Nanobody variants against the protein C3NG28

The surface covered by this nanobody was a patchwork of helices and loops on its target, the protein with UniProt accession C3NG28. It included hydrophobic helical side chains, a glycine-containing loop and a cluster of positive charges.

The target sequence: MLIIIRPSGEIALKSPRSRRNFEHTLANNIRSVIKEGKIWRSQGVLFLEVNDNNKNIEELSKVFGIASFSPVMSIKSYNNNLEDIINKAKEVFAEIVKGKIFSVRAKRIGSHNFTSLDVQRKVGEALYPFSRGVNLENPEVEVFIEIRNDVAYFYYKIIKGPRGLPVGVAGKTVVLFSGGIDSPVATWMMMKRGSIPVILNFNLGGSVHRKFVLEELSVLRKWSGGHKLKLFIVNGTDVLIKLSQIEKRNRVVMLKRVMYKVAERLCDKANAKSITTGESLSQVSSQTMTNLYVTEYGIKYPIFRPLIGFDKEEIVELARKIGTYEYSIKLPEYCAISTKARTSVELDEVLKDEENLNIDYEKVLENSEVIEI

The starting nanobody: EVQLVESGGGLVKPGGSLRLSCAASGFTFSNYLAAWFRQAPGKEREFVSKIYTKGDTHYADSVKGRFTISRDNAKNSLYLQMNSLRAEDTAVYYCARWGRYFEDLMDIWGQGTLVTVSS

The two are predicted to dock like this:
């Protein structure tokens, strides 16, 4: 089975050198996901030759950088012989248009002794006897002919890809991954922009917490374009006990600051240039404008919050689409950061508490468990 | 009445062993994470070990390999087996229950039991 793969429009707008790099990365990612296929680039598209099965279609639908793809039939048309194209179109499309209102769309790349309109008219005439008629605005079925130099491609399916950029083109980001509903969605969104996520999890719930985090990452691995996901699991027990020494209202923001500080050290170690969180503005009391300001104060890497403007229902819809929701909702309360009290913090008080706690962030990271998924 | 009562402290020579017990009453012990802490004279209370409801354990670096935490949910009891004791292990040892909410990390404490390691 031959497939035409159309890169995201954003890739096509890049400078020639950047576009080649992005297309090459996309091809490598597809090769990593579809291991028994042949892939090559040609004039702004990729071609994939692979065994016809639903698994390959499903996997290809999860590769960031793909706008769409189509299984095709093809012929060589020596001297761009329009009669050969018309005859092949009848073979491929006669049953597709049978008893239906249809339309023909044609596209040409290269030099030909006919126009795209000539192809549409002649193929439409040839298919009309099998059909119930033609309607260019509201057909029941559309058939497509794409002529690239001396090869004609015939298709009637256009399967949507996830768009975005190929995973790997935008460098690494450290993701603070709690395993709740929001952090897996934030991870997915950063992969959609071409980032490789490096996952940092503060384990508060032992083996149960670890289990569901691993299950969520197995789901996200299907979207990573063949890149492995590296997980750092930190047991922050000494951190938690030290936080019992400060005012209860400050503990959630302080824990987040500790997580950010450990994430900074992981950025250094992994050569990542940003930290990503699943935080959205005002979703909970610790995520007010003031509290987010205090949480990130003095952190040397940019903090990316791809969900900052998202409503909780929008996040849940994405989590269901991605496939992580069913695991996220099973985490016990004590395995996630939760509070019965409202959080209201002052920057100077939090900074003073942090100085007095004197946490060794490098040591917290050094004690991590490291897993590749 | 929710209570934790430690026992088993005493005087022991360096290199010796001691087993601490903590009896829980007034709540469903099996539903809670439990921990041991210690406080040496003039020092802050420090973490020793914890055990999750499903039996996972974690230890402070200073006691790793020497101390073993365990629980018996049928007896509502928490234990700390302390081997290869050192002078720096001298402290009052406390049993604690982990709260359900983050701001209430250690919500119930015992009265403590004194362990003295002296030659």

All structures and binding changes here were computed, and none was confirmed by measurement. Numbering runs sequentially along each chain, without an antibody scheme, so any residue numbered above 119 is the target's.

At the start, the binder's CDR2 lay against the target's L204–S207 loop and T237, while framework residues F37 and F47 rested on I241. CDR3 reached both the helical stretch from L240 to L255 and the loop around K340. Each trial edited the running best, the top design up to that point.

Trial 1. K54V with D104E versus the running best: predicted weaker. In CDR2, K54 had only grazed the target's V208, whereas D104 in CDR3 had formed salt bridges with K248 and K340. The variant could not be placed reliably, so its contacts were unknown. Glutamate kept the charge, and its extra length may have suited those bridges poorly, but either edit could have been responsible. Neither was kept.

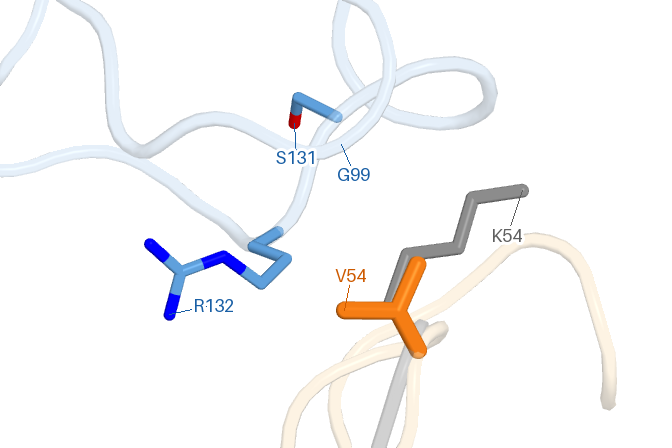
K54V with the old binder laid onto the new pose, showing the old side chain in gray, the new one in orange and target residues G99, S131 and R132 in blue. Each close-up shows one of several predicted models, with close polar atoms joined by dashes; the text goes by what most predictions agree on, which may be fewer bonds.

Trial 2. A quick pass on Y101E with D104Y: the pair seemed to hurt predicted binding. In CDR3, Y101 had rested against the target's E333, T339 and K340, and D104 had paired with K248 and K340. Again, no dependable pose emerged. Removing an acid beside lysines and adding one near E333 could each have been unfavorable. The starting design stayed.

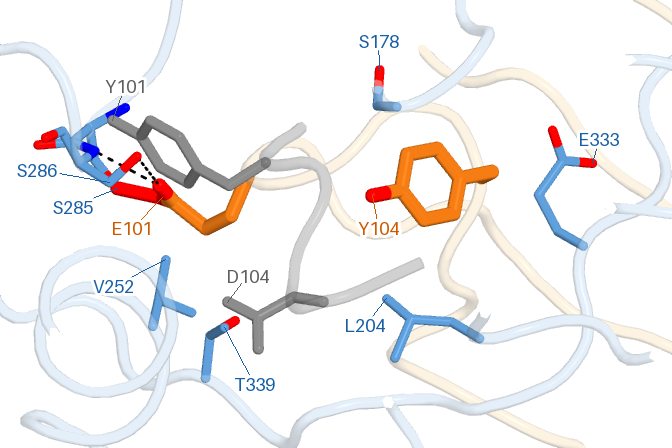
Y101E and D104Y with the old binder laid onto the new pose, shown with target residues including V252, E333 and T339.

Trial 3. Through N31R and K54T the binder was modified, and its predicted affinity rose. Position 31, in CDR1, had no lasting target contact before or after. T54 settled against V208, which lysine had only brushed, and elsewhere the binder's L33 met Y334 and F102 met I337. A short, branched threonine plausibly suited a neighboring valine, although the paired edits left the credit unassigned. Both were carried forward.

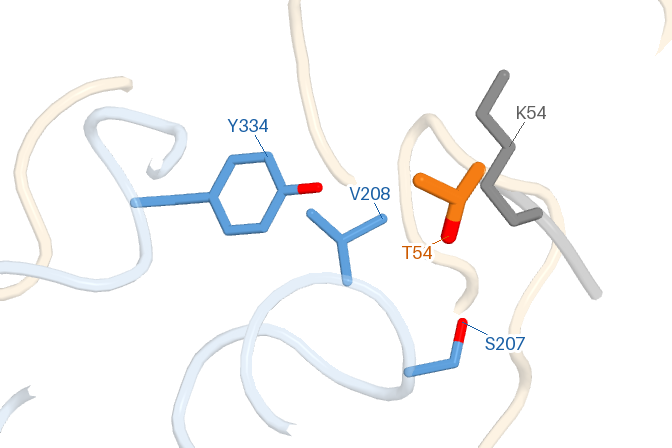
K54T with target residues S207, V208 and Y334.

Trial 4. R31N with E103D versus the running best: predicted far weaker. R31 had made no steady contact, but E103 in CDR3 had lain against K248 and formed backbone-mediated hydrogen bonds with R251 and A341. The new pose was too uncertain to interpret. A shorter acid may have failed to reach the target's loop, though the reversal at position 31 could also have contributed. Both edits were dropped.

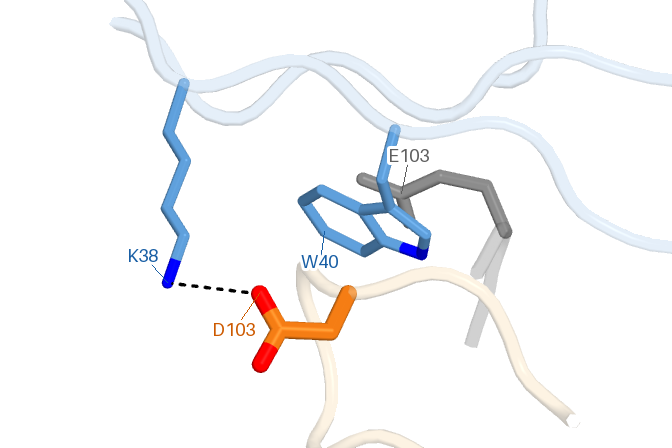
E103D with the old binder laid onto the new pose, shown with target residues K38 and W40.

Trial 5. A quick look at L33M: it seemed binding-neutral in the prediction. Leucine at this CDR1 position had touched the target's Y334, while methionine found no steady partner. The binder's Y52 also lost its contacts with L204 and Y334, and E103 gained one with K340. Those losses were apparently minor or offset, and leucine stayed.

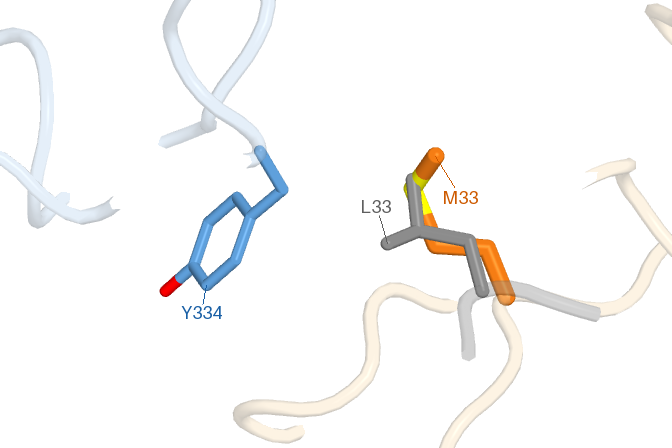
L33M with target residue Y334.

Trial 6. The binder was modified through D56S, and its computed affinity fell sharply. In CDR2, D56 had sat against the target's S207, hydrogen-bonding to both its backbone and its side chain. The variant had no trustworthy pose. Serine, shorter and uncharged, probably could not reproduce the carboxylate's hold on that loop. D56 was retained.

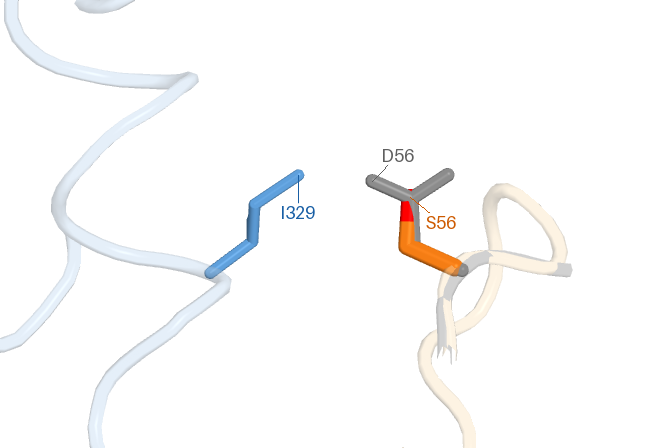
D56S with the old binder laid onto the new pose, shown with target residue I329.

Trial 7. F102V versus the running best: predicted stronger. The CDR3 phenylalanine had nestled among the target's L240, R251, V252, L255 and I337. Valine touched R251 and V252 and made a backbone-to-backbone hydrogen bond with S338, while the binder's E103 lost its bond to A341. A smaller hydrophobic group may have let the loop sit more comfortably. The S338 bond alone was a doubtful explanation, since phenylalanine had also made it in the starting model. F102V was carried forward.

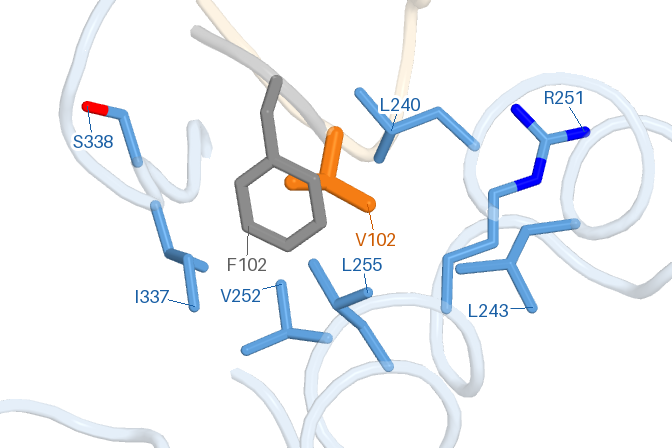
F102V with target residues L240, L243, R251, V252, L255, I337 and S338.

Trial 8. A quick pass on L33W: modelled binding seemed about the same. Tryptophan kept leucine's contact with Y334 and reached L204 and G205 as well. The binder's W98 and R100 also engaged Y334, but T53 lost its hydrogen bond to that tyrosine, and E103 lost one to the K340 backbone. Extra packing may have been traded against polar contacts. The edit was not kept.

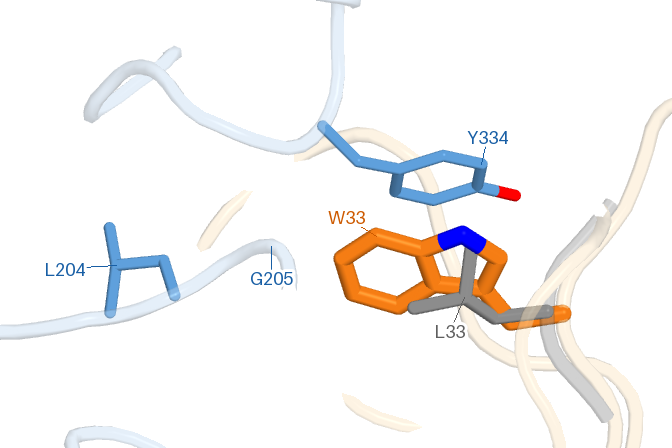
L33W with target residues L204, G205 and Y334.

Trial 9. With L33Y in place, the binder's predicted affinity held steady. Like leucine, tyrosine leaned on Y334, and it added a backbone hydrogen bond there. The binder's W98 gained contacts with Y334 and C335. Against that, T53 lost its bond to Y334, T54 left V208, and R100 lost its salt bridge with E333. This looked like another even exchange, and the running best stood.

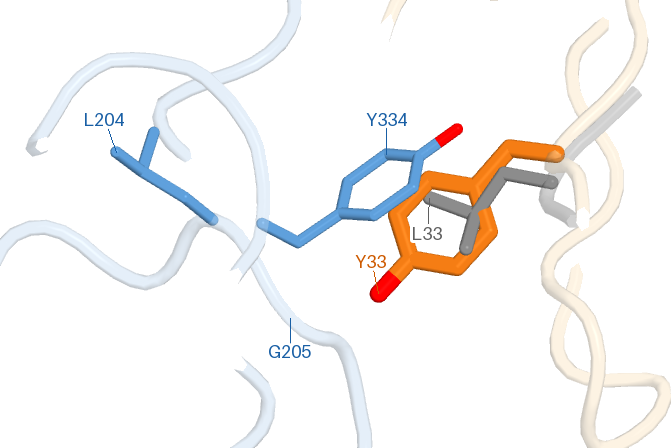
L33Y with target residues L204, G205 and Y334.

Trial 10. Y101N versus the running best: predicted equivalent. The tyrosine had lain along the target's S338, T339 and K340, whereas asparagine hydrogen-bonded to S338. The binder's E103 regained its bond to A341, while Y52, H58 and V102 lost theirs to T237, D238 and S338, respectively. The ring appeared dispensable, but the edit was not adopted.

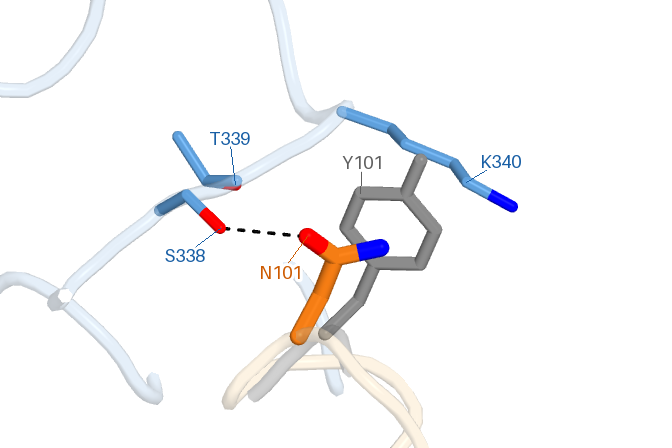
Y101N with target residues S338, T339 and K340.

Trial 11. A quick look at L33H: it seemed to help predicted binding slightly. Histidine rested against the target's Y334, just as leucine had. A compact polar ring can pair well with tyrosine, but the contacts did not explain this small gain. L33H joined the running best.

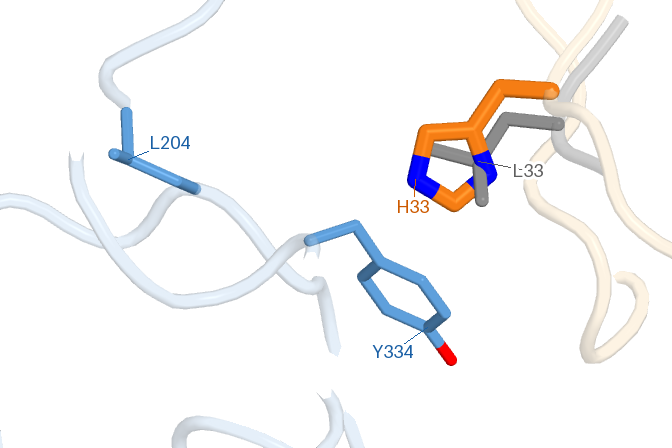
L33H with target residues L204 and Y334.

Trial 12. Through T53W the binder was modified, and its expected affinity fell. Tryptophan preserved this CDR2 position's hydrogen bond to Y334 and added packing against it. The binder's F37, F47 and Y52 gained contacts with I241, T237 and N235, respectively. However, V102 lost L240 and L255, which it had reached in the running best. The bulky ring may have shifted the binder at the expense of that hydrophobic patch. Threonine stayed.

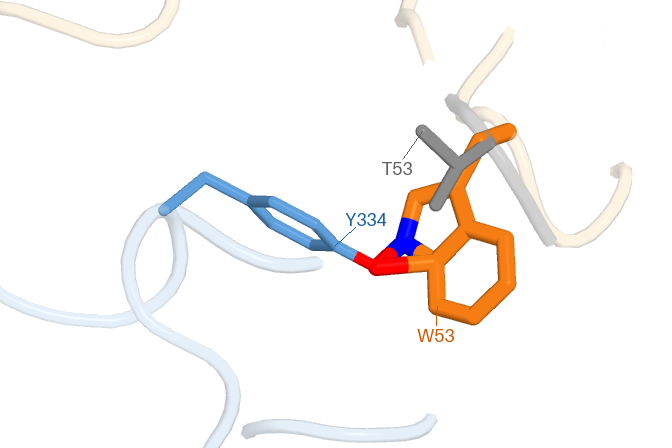
T53W with target residue Y334.

Trial 13. D56Y versus the running best: predicted far weaker. Tyrosine lay against G206 and S207 but lacked aspartate's hydrogen bonds to S207. Nearby in the binder, K50 lost its bond to T237, T53 lost its bond to Y334, and Y52 moved from G206 to L204. Together with D56S, this suggested that neither a small hydroxyl group nor a large ring could stand in for the carboxylate. The edit was discarded.

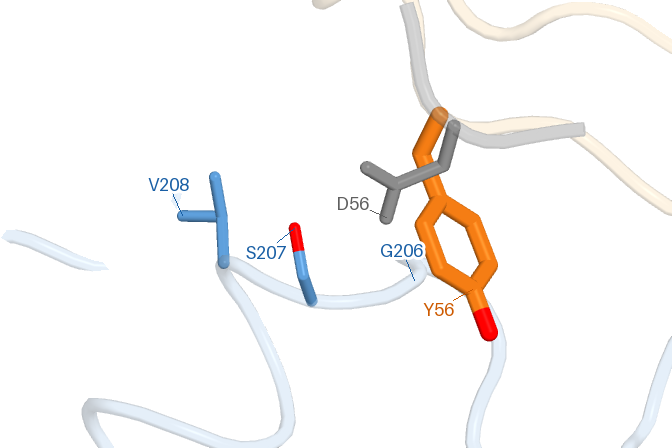
D56Y with target residues G206, S207 and V208.

Trial 14. A quick pass on Y101S: it seemed neutral for computed binding. Of tyrosine's contacts with S338, T339 and K340, serine kept only the last. The binder's R100 gained a backbone hydrogen bond to S338 and D104 pressed against K340, while E103 lost its bond to T339. Once more the ring seemed optional, and the running best was unchanged.

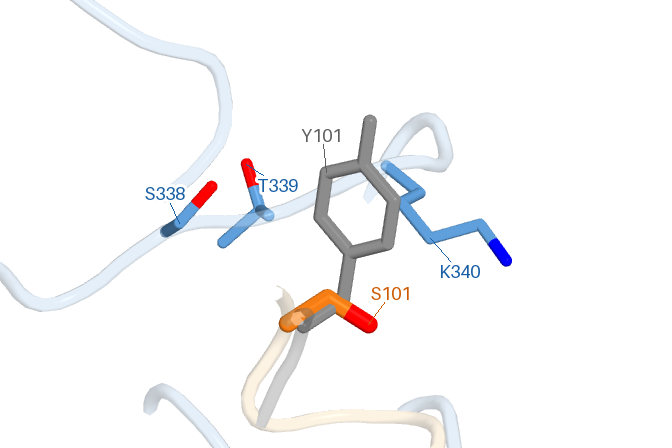
Y101S with target residues S338, T339 and K340.

The best design overall came from trial 11 and carried N31R, L33H, K54T and F102V. It was predicted to bind far better than the start, with moderate confidence in its modelled interface.

Its sequence: EVQLVESGGGLVKPGGSLRLSCAASGFTFSRYHAAWFRQAPGKEREFVSKIYTTGDTHYADSVKGRFTISRDNAKNSLYLQMNSLRAEDTAVYYCARWGRYVEDLMDIWGQGTLVTVSS

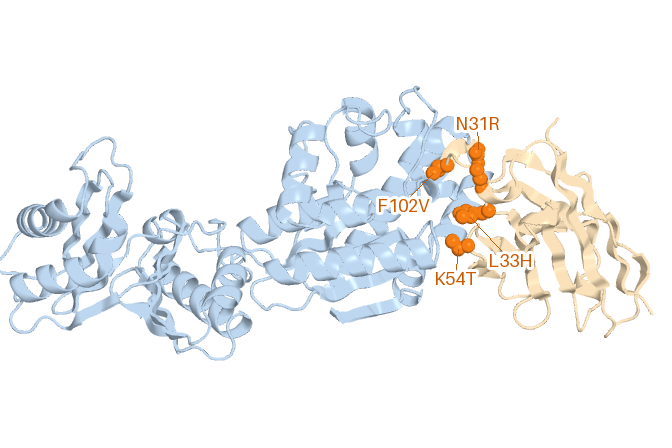
The whole final complex, with the target in pale blue, the binder in pale orange and the side chains that differ from the start as orange spheres.

So what did this target want from a binder? In CDR2, the predictions favored aspartate at 56 for hydrogen bonding to S207. In CDR3, they favored a compact valine over phenylalanine at 102, against the patch around V252. The best design also kept E103 and D104 facing K248 and the K340 loop, and placed threonine at 54 beside V208, although those preferences rested on paired edits. The binder's K50, Y52, H58, W98 and L105 supplied further contacts but were never varied.

Position 33 tolerated several side chains, with a slight preference for histidine beside Y334, and position 101 accepted small polar residues. The predictions argued against replacing D56, crowding position 53 with tryptophan and, less certainly, altering the acids at 103 and 104. They favored well-placed polar groups and side chains of fitting size over bulk that merely touched more of the target.